Engineer: A tryptophan sits on a helix at one edge of this site, beside a run of strand residues. The target is a bacterial dienelactone hydrolase domain-containing protein, and the binder is a 71-residue minibinder.

Target: MTSGCIQFSGEGDTRMAVVGYCFGGLCALDLARAAPPNLKAAVSFHGGLTAPERSNRPQITAKILLLHGWEDPIVPPAEVLAITKELTVAGADWQLHAYGHARHAFTFESANFPERGIVYDSRADERSWAAMRNHLKATLDQ

Starting binder: RRRRFDFSRLRAKLIPAPGTGYTVRRVGPNTFVVSDDDEEFTVTVRFDGDDFSIESTRPFDPEFSLFVFIQ

This is the structural model for those sequences.
């Protein structure tokens, strides 16, 4: 479901990429799952990976980048494995980057709630930003 | 190298995630006013050739928003 995220029907031949964080990251992934026209890339920072039940499973045409904190408590390793299988079956060009020791919200400098697994990680932040930047360059440069 | 990608060719949109209670109003090419119950703040996406940045007039928690880049 992509409700409230972006408008597609009025864009014509535009080329788009979406980037989301946390819940916004799940929204970006769900948008890619819906396979709207003109979406070239979807990037998710420390986002959830599961989606609601869908009756339609189109081939995914957007290039997917998942930027995952390995110690993120909201995404167990089984869900990480499951998303890689799902995206492979959907025909997606996908990459998953796992940052060792990084937890949830590792890009947000004010995150300091270790008891909840919400902790800034400056190395993962820097590495994931660079990965996202390069992904946008590659996917939007024809 | 055939050419370098130029981020300044892009436009941004900022879309609040569903159910958050935030609204977003565009007030410039890449500048948005975000509102919640009692506060407003401004978010600007700045493109700089080889990179970009996101600036805000108060600490911005991006976890409730989706950034769309349009070529």
């Amino acid at each position: 479901m992509t409700s409230g995220c972006i408008q597609f029907s009025g864009e014509g031949d535009t080329r788009m990429a979406v980037v989301g964080y946390c819940f916004g990251g799940l929204c970006a992934l769900d948008l890619a799952r819906a396979a709207p026209p003109n979406l070239k890339a979807a990037v998710s920072f420390h986002g959830g990976l599961t989606a609601p039940e869908r009756s339609n499973r189109p081939q995914i045409t957007a290039k997917i980048l998942l930027l995952h904190g390995w110690e993120d408590p909201i995404v167990p390793p089984a869900e990480v494995l499951a998303i890689t299988k799902e995206l492979t079956v959907a025909g997606a060009d996908w990459q998953l980057h796992a940052y060792g020791h990084a937890r949830h919200a590792f890009t947000f400098e004010s995150a300091n709630f270790p008891e909840r697994g919400i902790v800034y990680d400056s190395r993962a932040d820097e590495r994931s930003w660079a990965a996202m930047r390069n992904h946008l360059k590659a996917t939007l440069d024809q | 190298r055939r050419r370098r990608f130029d981020f300044s060719r892009l436009r941004a949109k900022l879309i609040p995630a569903p159910g958050t209670g935030y609204t977003v109003r565009r007030v410039g090419p890449n500048t948005f006013v975000v509102s919640d119950d009692d506060e407003e703040f401004t978010v600007t996406v700045r493109f700089d050739g080889d990179d970009f940045s996101i600036e805000s007039t108060r600490p911005f928690d991006p976890e409730f928003s989706l950034f769309v880049f349009i070529q």

How do they meet?

Analyst: Every structure and binding effect here is predicted by computation, and none is measured. That tryptophan, the target's Trp129, lies against the binder's Phe52. The binder's Phe5 and Phe7 cover more of the helical face, while its last strand pairs with a target strand, backbone to backbone.

Engineer: Step one is Ile70Met, on that binder strand. What happens?

Analyst: The mutation is predicted to be tolerated, with no real gain, so the starting design remains the template. Isoleucine only grazes the target's Thr14, Arg15 and Met16. The longer methionine settles against Thr14 and Met16, but that seems to add little.

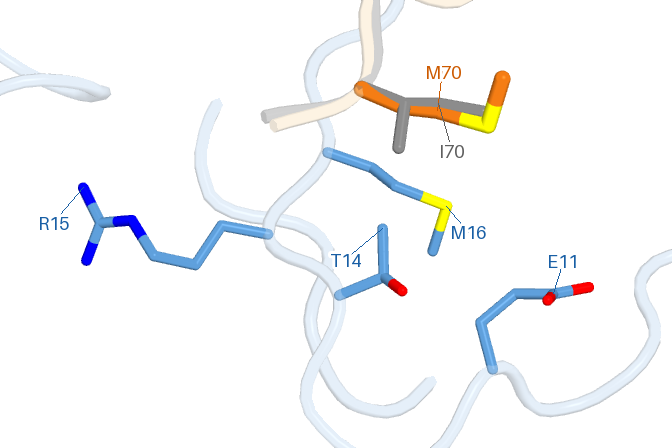
Ile70Met near the target's Glu11, Thr14, Arg15 and Met16, with the old side chain gray, the new one orange and target residues blue. Only one of the repeated predictions is pictured each time, with dashes for its possible hydrogen bonds; some don't hold up in repeat predictions, and the text doesn't count them.

Engineer: What about Ile15Lys/Ile70Arg?

Analyst: Predicted affinity falls steeply, and the template stays. The binder's Ile15, on its first strand, rests on the target's Ile6, whereas lysine only brushes Gln7 and Phe8. Arg70 forms a salt bridge with the target's Glu11, but the pose shifts and the binder's Arg3 loses its bridge to Asp141. Giving up a hydrophobic contact may be the cost, though neither mutation is isolated.

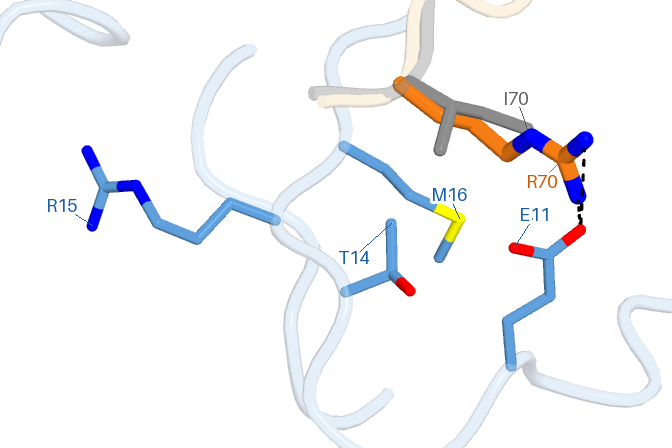
Ile70Arg with the target's Glu11, Thr14, Arg15 and Met16.

Engineer: And Phe67Lys, in the binder's pairing strand?

Analyst: It scores below the template and is dropped. Phe67 makes a backbone hydrogen bond with the target's Val19. Lysine lies against the target's Phe23 instead, in a shifted pose that also separates the binder's Ile15 from Ile6. Lysine has the same backbone groups, so the phenyl ring probably helps hold the strand where it can pair.

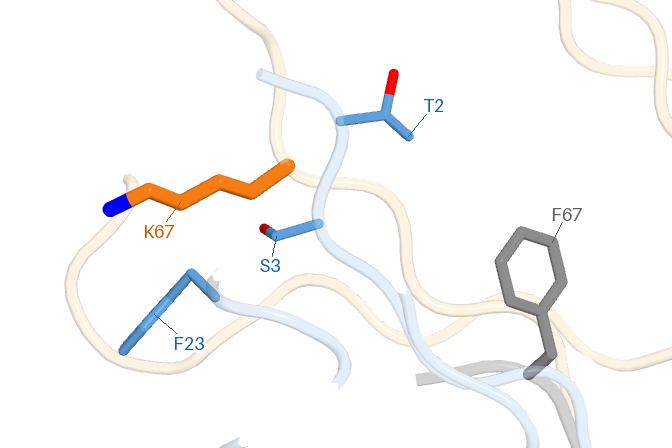
Phe67Lys with the target's Thr2, Ser3 and Phe23, the old binder overlaid on the new pose.

Engineer: How does Asp50Trp fare?

Analyst: It is predicted to be damaging and is not kept. Asp50, in a binder loop, forms a salt bridge with the target's Lys137. Tryptophan leans on that lysine and hydrogen-bonds to it through the backbone, but cannot pair with its charge. The bridge from the binder's Arg3 to Asp141 also goes. This charged edge appears to suit the acid better.

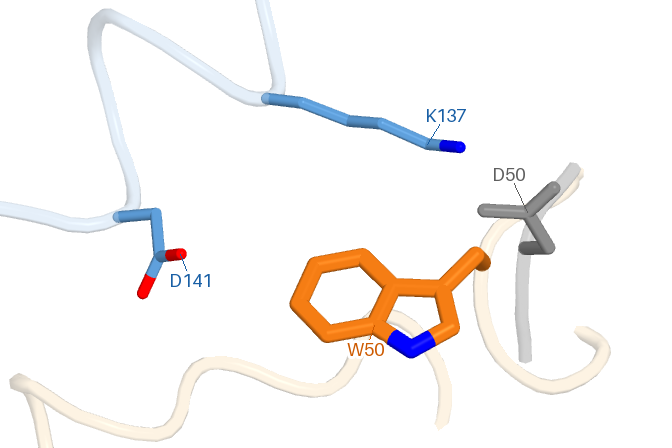
Asp50Trp beside the target's Lys137 and Asp141.

Engineer: What does Phe69Gln do?

Analyst: The binder is less likely to bind, by the model, so Phe69 stays. This strand residue bonds to the backbone of the target's Ala17 and sets its ring against Val19 and Leu136, linking the target's strand and helix. Glutamine moves over to Met16 and Val18, and in the altered pose the binder's Leu10 leaves Leu140. A polar amide is probably a poor replacement between aliphatic side chains.

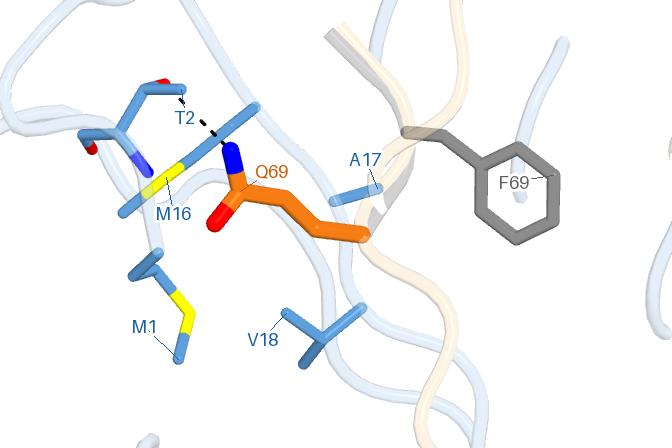
Phe69Gln with the target's Met16, Ala17 and Val18, the old binder superimposed on the new pose.

Engineer: And Glu63Arg/Phe69Asn?

Analyst: Predicted affinity falls, leaving the template unchanged. The binder's loop residue Glu63 touches the target's Cys22 and bonds to the Gly24 backbone, while arginine finds no lasting partner. Asn69 moves to the target's Thr14 and Met16. The strand slips by one residue, so the binder's Leu66 and Val68 now pair with the target's Val19 and Ala17. Either mutation could contribute.

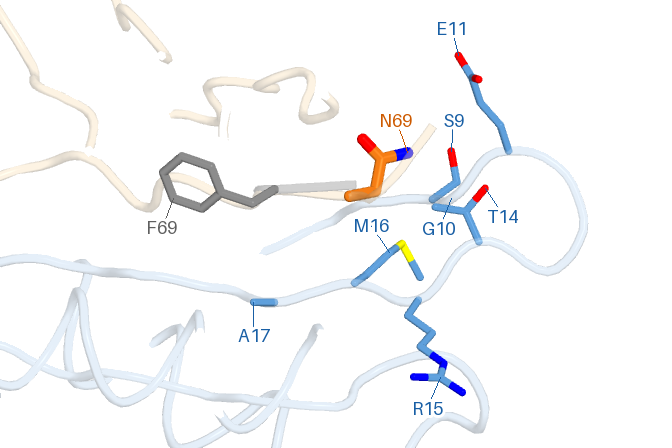
Phe69Asn near the target's Thr14, Arg15, Met16 and Ala17.

Engineer: What comes of Pro18Arg?

Analyst: It is predicted to boost binding and becomes the template. Proline, in a binder loop, hardly reaches the target's Cys5, Phe23 and Cys27. Arginine lies along Cys5 and Ile6 and makes a backbone hydrogen bond with Cys5. Proline lacks an amide hydrogen and restricts the chain, so the gain may owe more to a freed backbone than to the new charge.

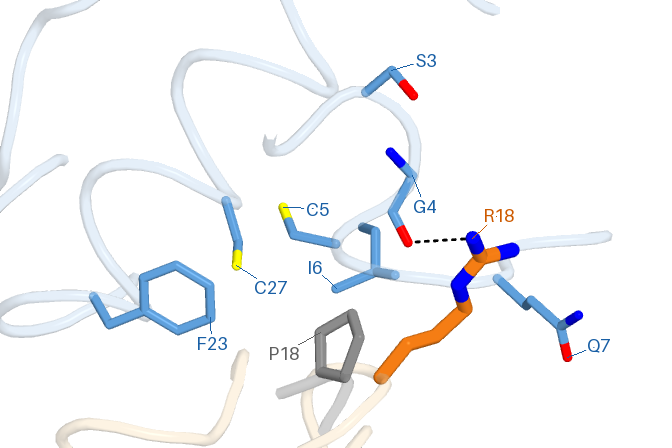
Pro18Arg with the target's Cys5, Ile6, Phe23 and Cys27.

Engineer: How about Phe5Ile?

Analyst: That scores below the new template and is set aside. In this binder loop, both side chains touch the target's Lys137, Leu140 and Asp141, so the contacts don't explain the loss. A broad ring may simply cover that surface better.

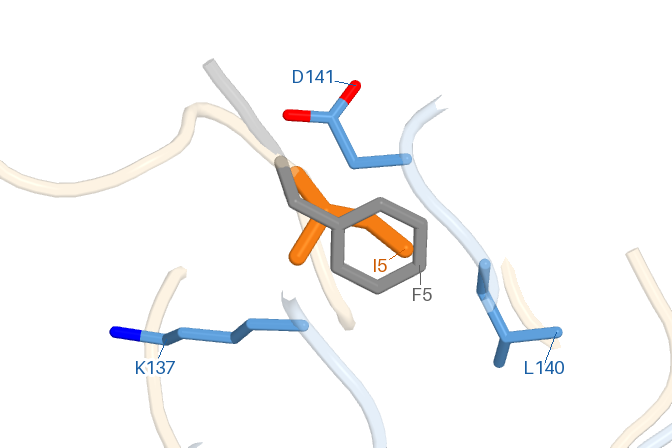
Phe5Ile against the target's Lys137, Leu140 and Asp141.

Engineer: What does Ile70Met do on this template?

Analyst: Predicted affinity is about level, and isoleucine stays. It now rests on the target's Thr14 and Met16, and methionine extends that reach to Glu11. As before, extra contact here brings no clear benefit.

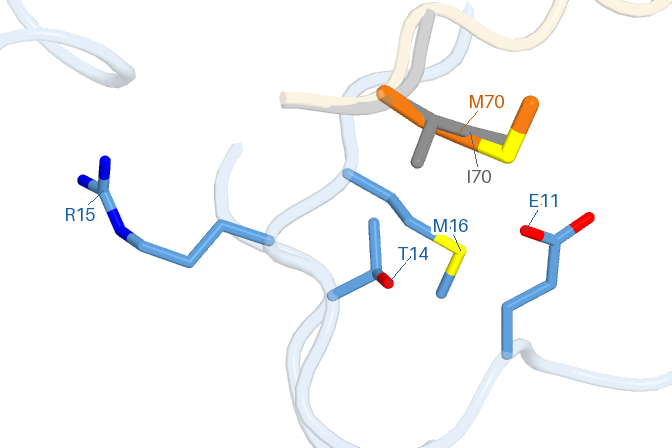
Ile70Met with the target's Glu11, Thr14, Arg15 and Met16.

Engineer: And Phe69Tyr?

Analyst: It is predicted to diminish binding, so it is not adopted. Tyrosine gives up the target's Ala17, Val19 and Leu136 for Thr14 and Met16. The pose changes, and the binder's Pro62 and Glu63 lose their hold on the target's Tyr21 and Cys22. Like glutamine and asparagine, tyrosine has a polar tip, which this hydrophobic spot seems unable to accommodate even on a ring.

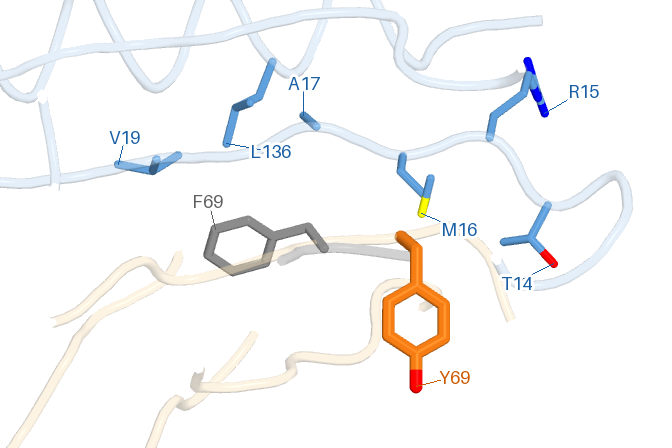
Phe69Tyr among the target's Thr14, Met16, Ala17, Val19 and Leu136.

Engineer: What is the outcome for Pro62Phe?

Analyst: Predicted affinity rises, and this is the new template. Both versions of the binder loop meet the target's Tyr21 and Phe108, but phenylalanine offers those aromatics a larger face. The binder's Phe67 also gains packing on the target's Val19, and its Val68 on Met16, so a better-seated strand may contribute.

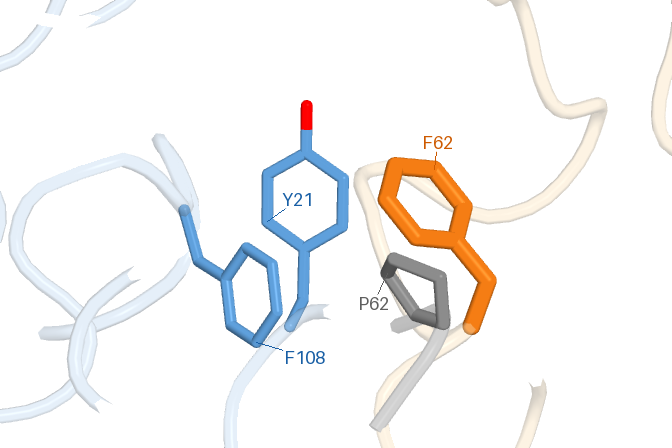
Pro62Phe beside the target's Tyr21 and Phe108.

Engineer: And Phe5Tyr/Leu66Trp?

Analyst: The pair scores far below the template and is discarded. Tyr5 keeps the target partners of Phe5. Leu66, on the binder's pairing strand, nestles among the target's Ile6, Val18, Cys27 and Ala28, whereas tryptophan only skims Val19, Gly20 and Tyr21. The binder's Phe64 and Phe67 lose packing too. I suspect the indole is too large for that recess, but the tyrosine may share the blame.

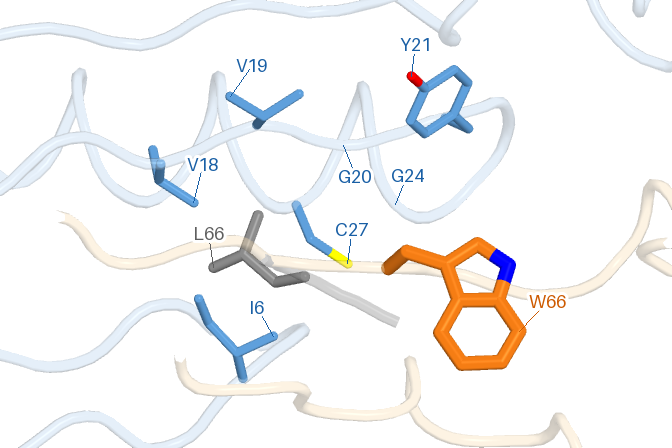
Leu66Trp with the target's Ile6, Val18, Val19, Gly20, Tyr21 and Cys27.

Engineer: What about Val68Phe, further along that strand?

Analyst: It is predicted to be damaging, so valine remains. Val68 contacts the target's Phe8, Met16 and Val18. Phenylalanine trades Met16 for Ile6 and Leu31, while the binder's Ile15 comes off Ile6 and its Phe67 off Val19. The larger ring seems to make its contacts at its neighbors' expense.

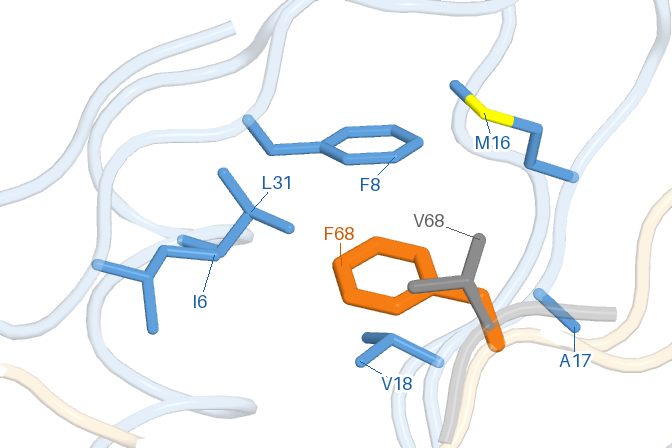
Val68Phe among the target's Ile6, Phe8, Met16, Val18 and Leu31.

Engineer: How does Phe7Trp/Ser65Val do?

Analyst: This design is more likely to bind, by the model, and both mutations enter the template. Trp7 covers the same target residues as Phe7, namely Arg133, Leu136 and Lys137, with a larger ring. Val65, like serine, is only just within reach of the target's Gly20 and Gly24. The binder's Arg3 regains its bridge to Asp141, and its Asp50 backbone bonds to Arg133. Those gains lie near the tryptophan, but valine also favors strands, so the credit cannot be divided.

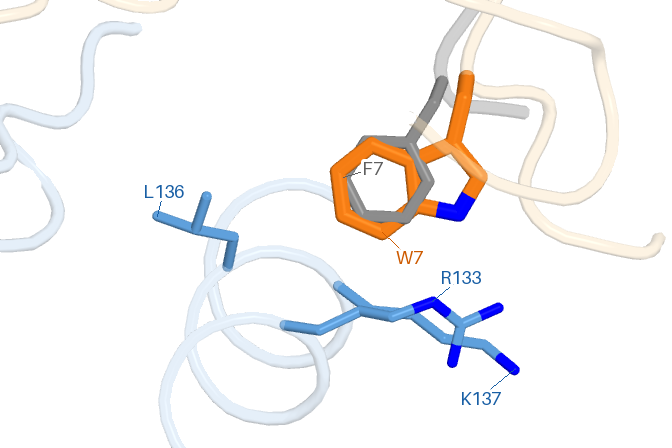
Phe7Trp against the target's Arg133, Leu136 and Lys137.

Engineer: And Ala17Ser in the binder?

Analyst: Predicted affinity falls sharply, and alanine is retained. Both loop residues sit against the target's Phe23, so the contacts leave the drop unexplained. Perhaps the hydroxyl loses water beside that ring without finding a hydrogen-bond partner.

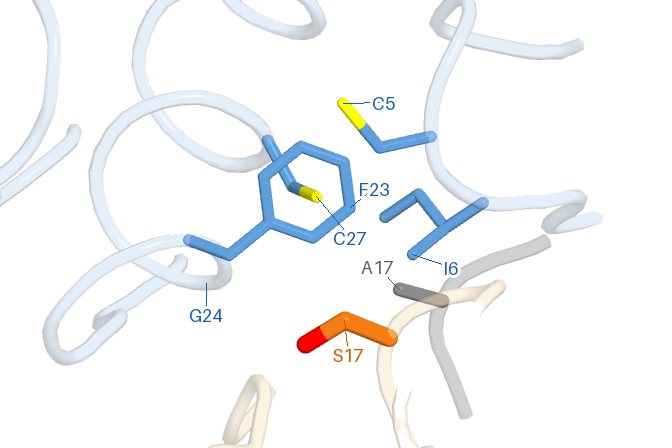
Ala17Ser near the target's Cys5, Ile6, Phe23, Gly24 and Cys27.

Engineer: What does Gln71Leu do at the binder's C-terminus?

Analyst: It is predicted to be tolerated, without displacing the template. Glutamine hydrogen-bonds to the target's Arg15 and the Leu140 backbone. Leucine keeps only the backbone pairing with Arg15 and packs against Leu140. Hydrophobic contact may offset the lost polar bonds.

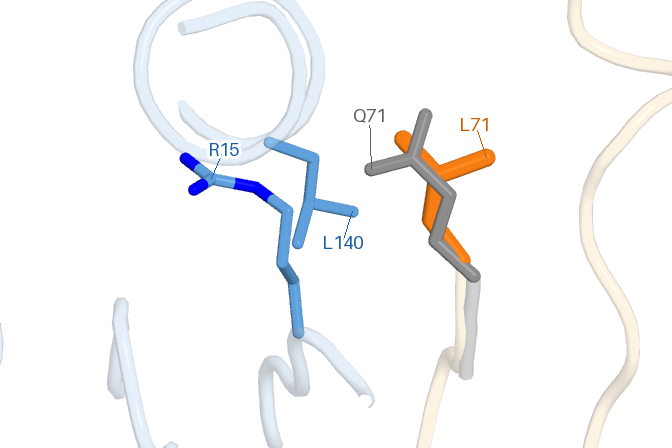
Gln71Leu with the target's Arg15 and Leu140.

Engineer: And Leu66Val?

Analyst: It scores about even with the template, which keeps leucine. Valine still touches the target's Ile6 and Val18, and exchanges Ala28 for Gly24. The recess apparently accepts a smaller aliphatic side chain.

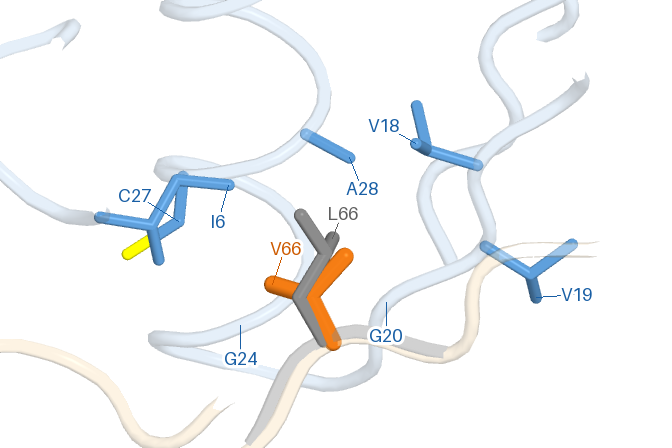
Leu66Val among the target's Ile6, Val18, Gly24, Cys27 and Ala28.

Engineer: What about Val65His?

Analyst: Predicted affinity hardly moves, so valine stays. Both strand residues have only glancing contact with the target around Gly20 and Gly24, which may be why such different side chains serve equally.

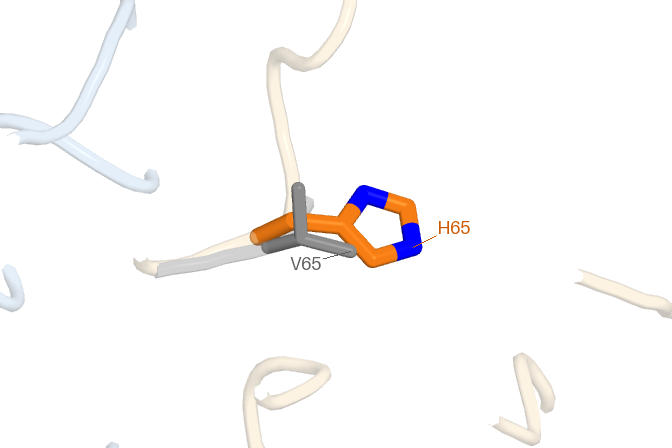
Val65His, with no target residue near enough to be drawn.

Engineer: Which design comes out best overall?

Analyst: The one carrying Phe7Trp/Pro18Arg/Pro62Phe/Ser65Val. It scores far above the start, and its predicted interface is confident.

Final binder: RRRRFDWSRLRAKLIPARGTGYTVRRVGPNTFVVSDDDEEFTVTVRFDGDDFSIESTRPFDFEFVLFVFIQ

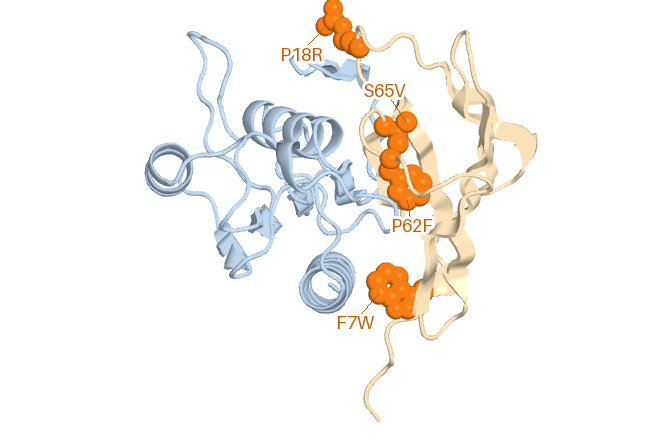
The final complex, with the target pale blue, the binder pale orange and side chains that differ from the start as orange spheres.

Engineer: So what does this target want from a binder?

Analyst: The predictions favor a strand that pairs with the target's Arg15, Ala17 and Val19, through binder positions 71, 69 and 67. They favor phenylalanine at 67 and 69, and compact aliphatic side chains at 66 and 68. Binder positions 65, 70 and 71 allow some variation.

On the target's helical face, they favor aromatics at binder positions 5 and 7, with acids nearby for the target's Arg133 and Lys137. The binder's Phe52 stays against Trp129, though no step tests it. Elsewhere they favor an aromatic at binder position 62 facing the target's Tyr21, alanine at 17 against Phe23, and a residue such as arginine at 18 that can pair with the Cys5 backbone.

They disfavor polar groups at binder positions 17 and 69, lysine at 67, tryptophan at 50 and a large ring at 68. Bulk at 66 and charge at 15 are also suspect, though each appears only alongside another mutation.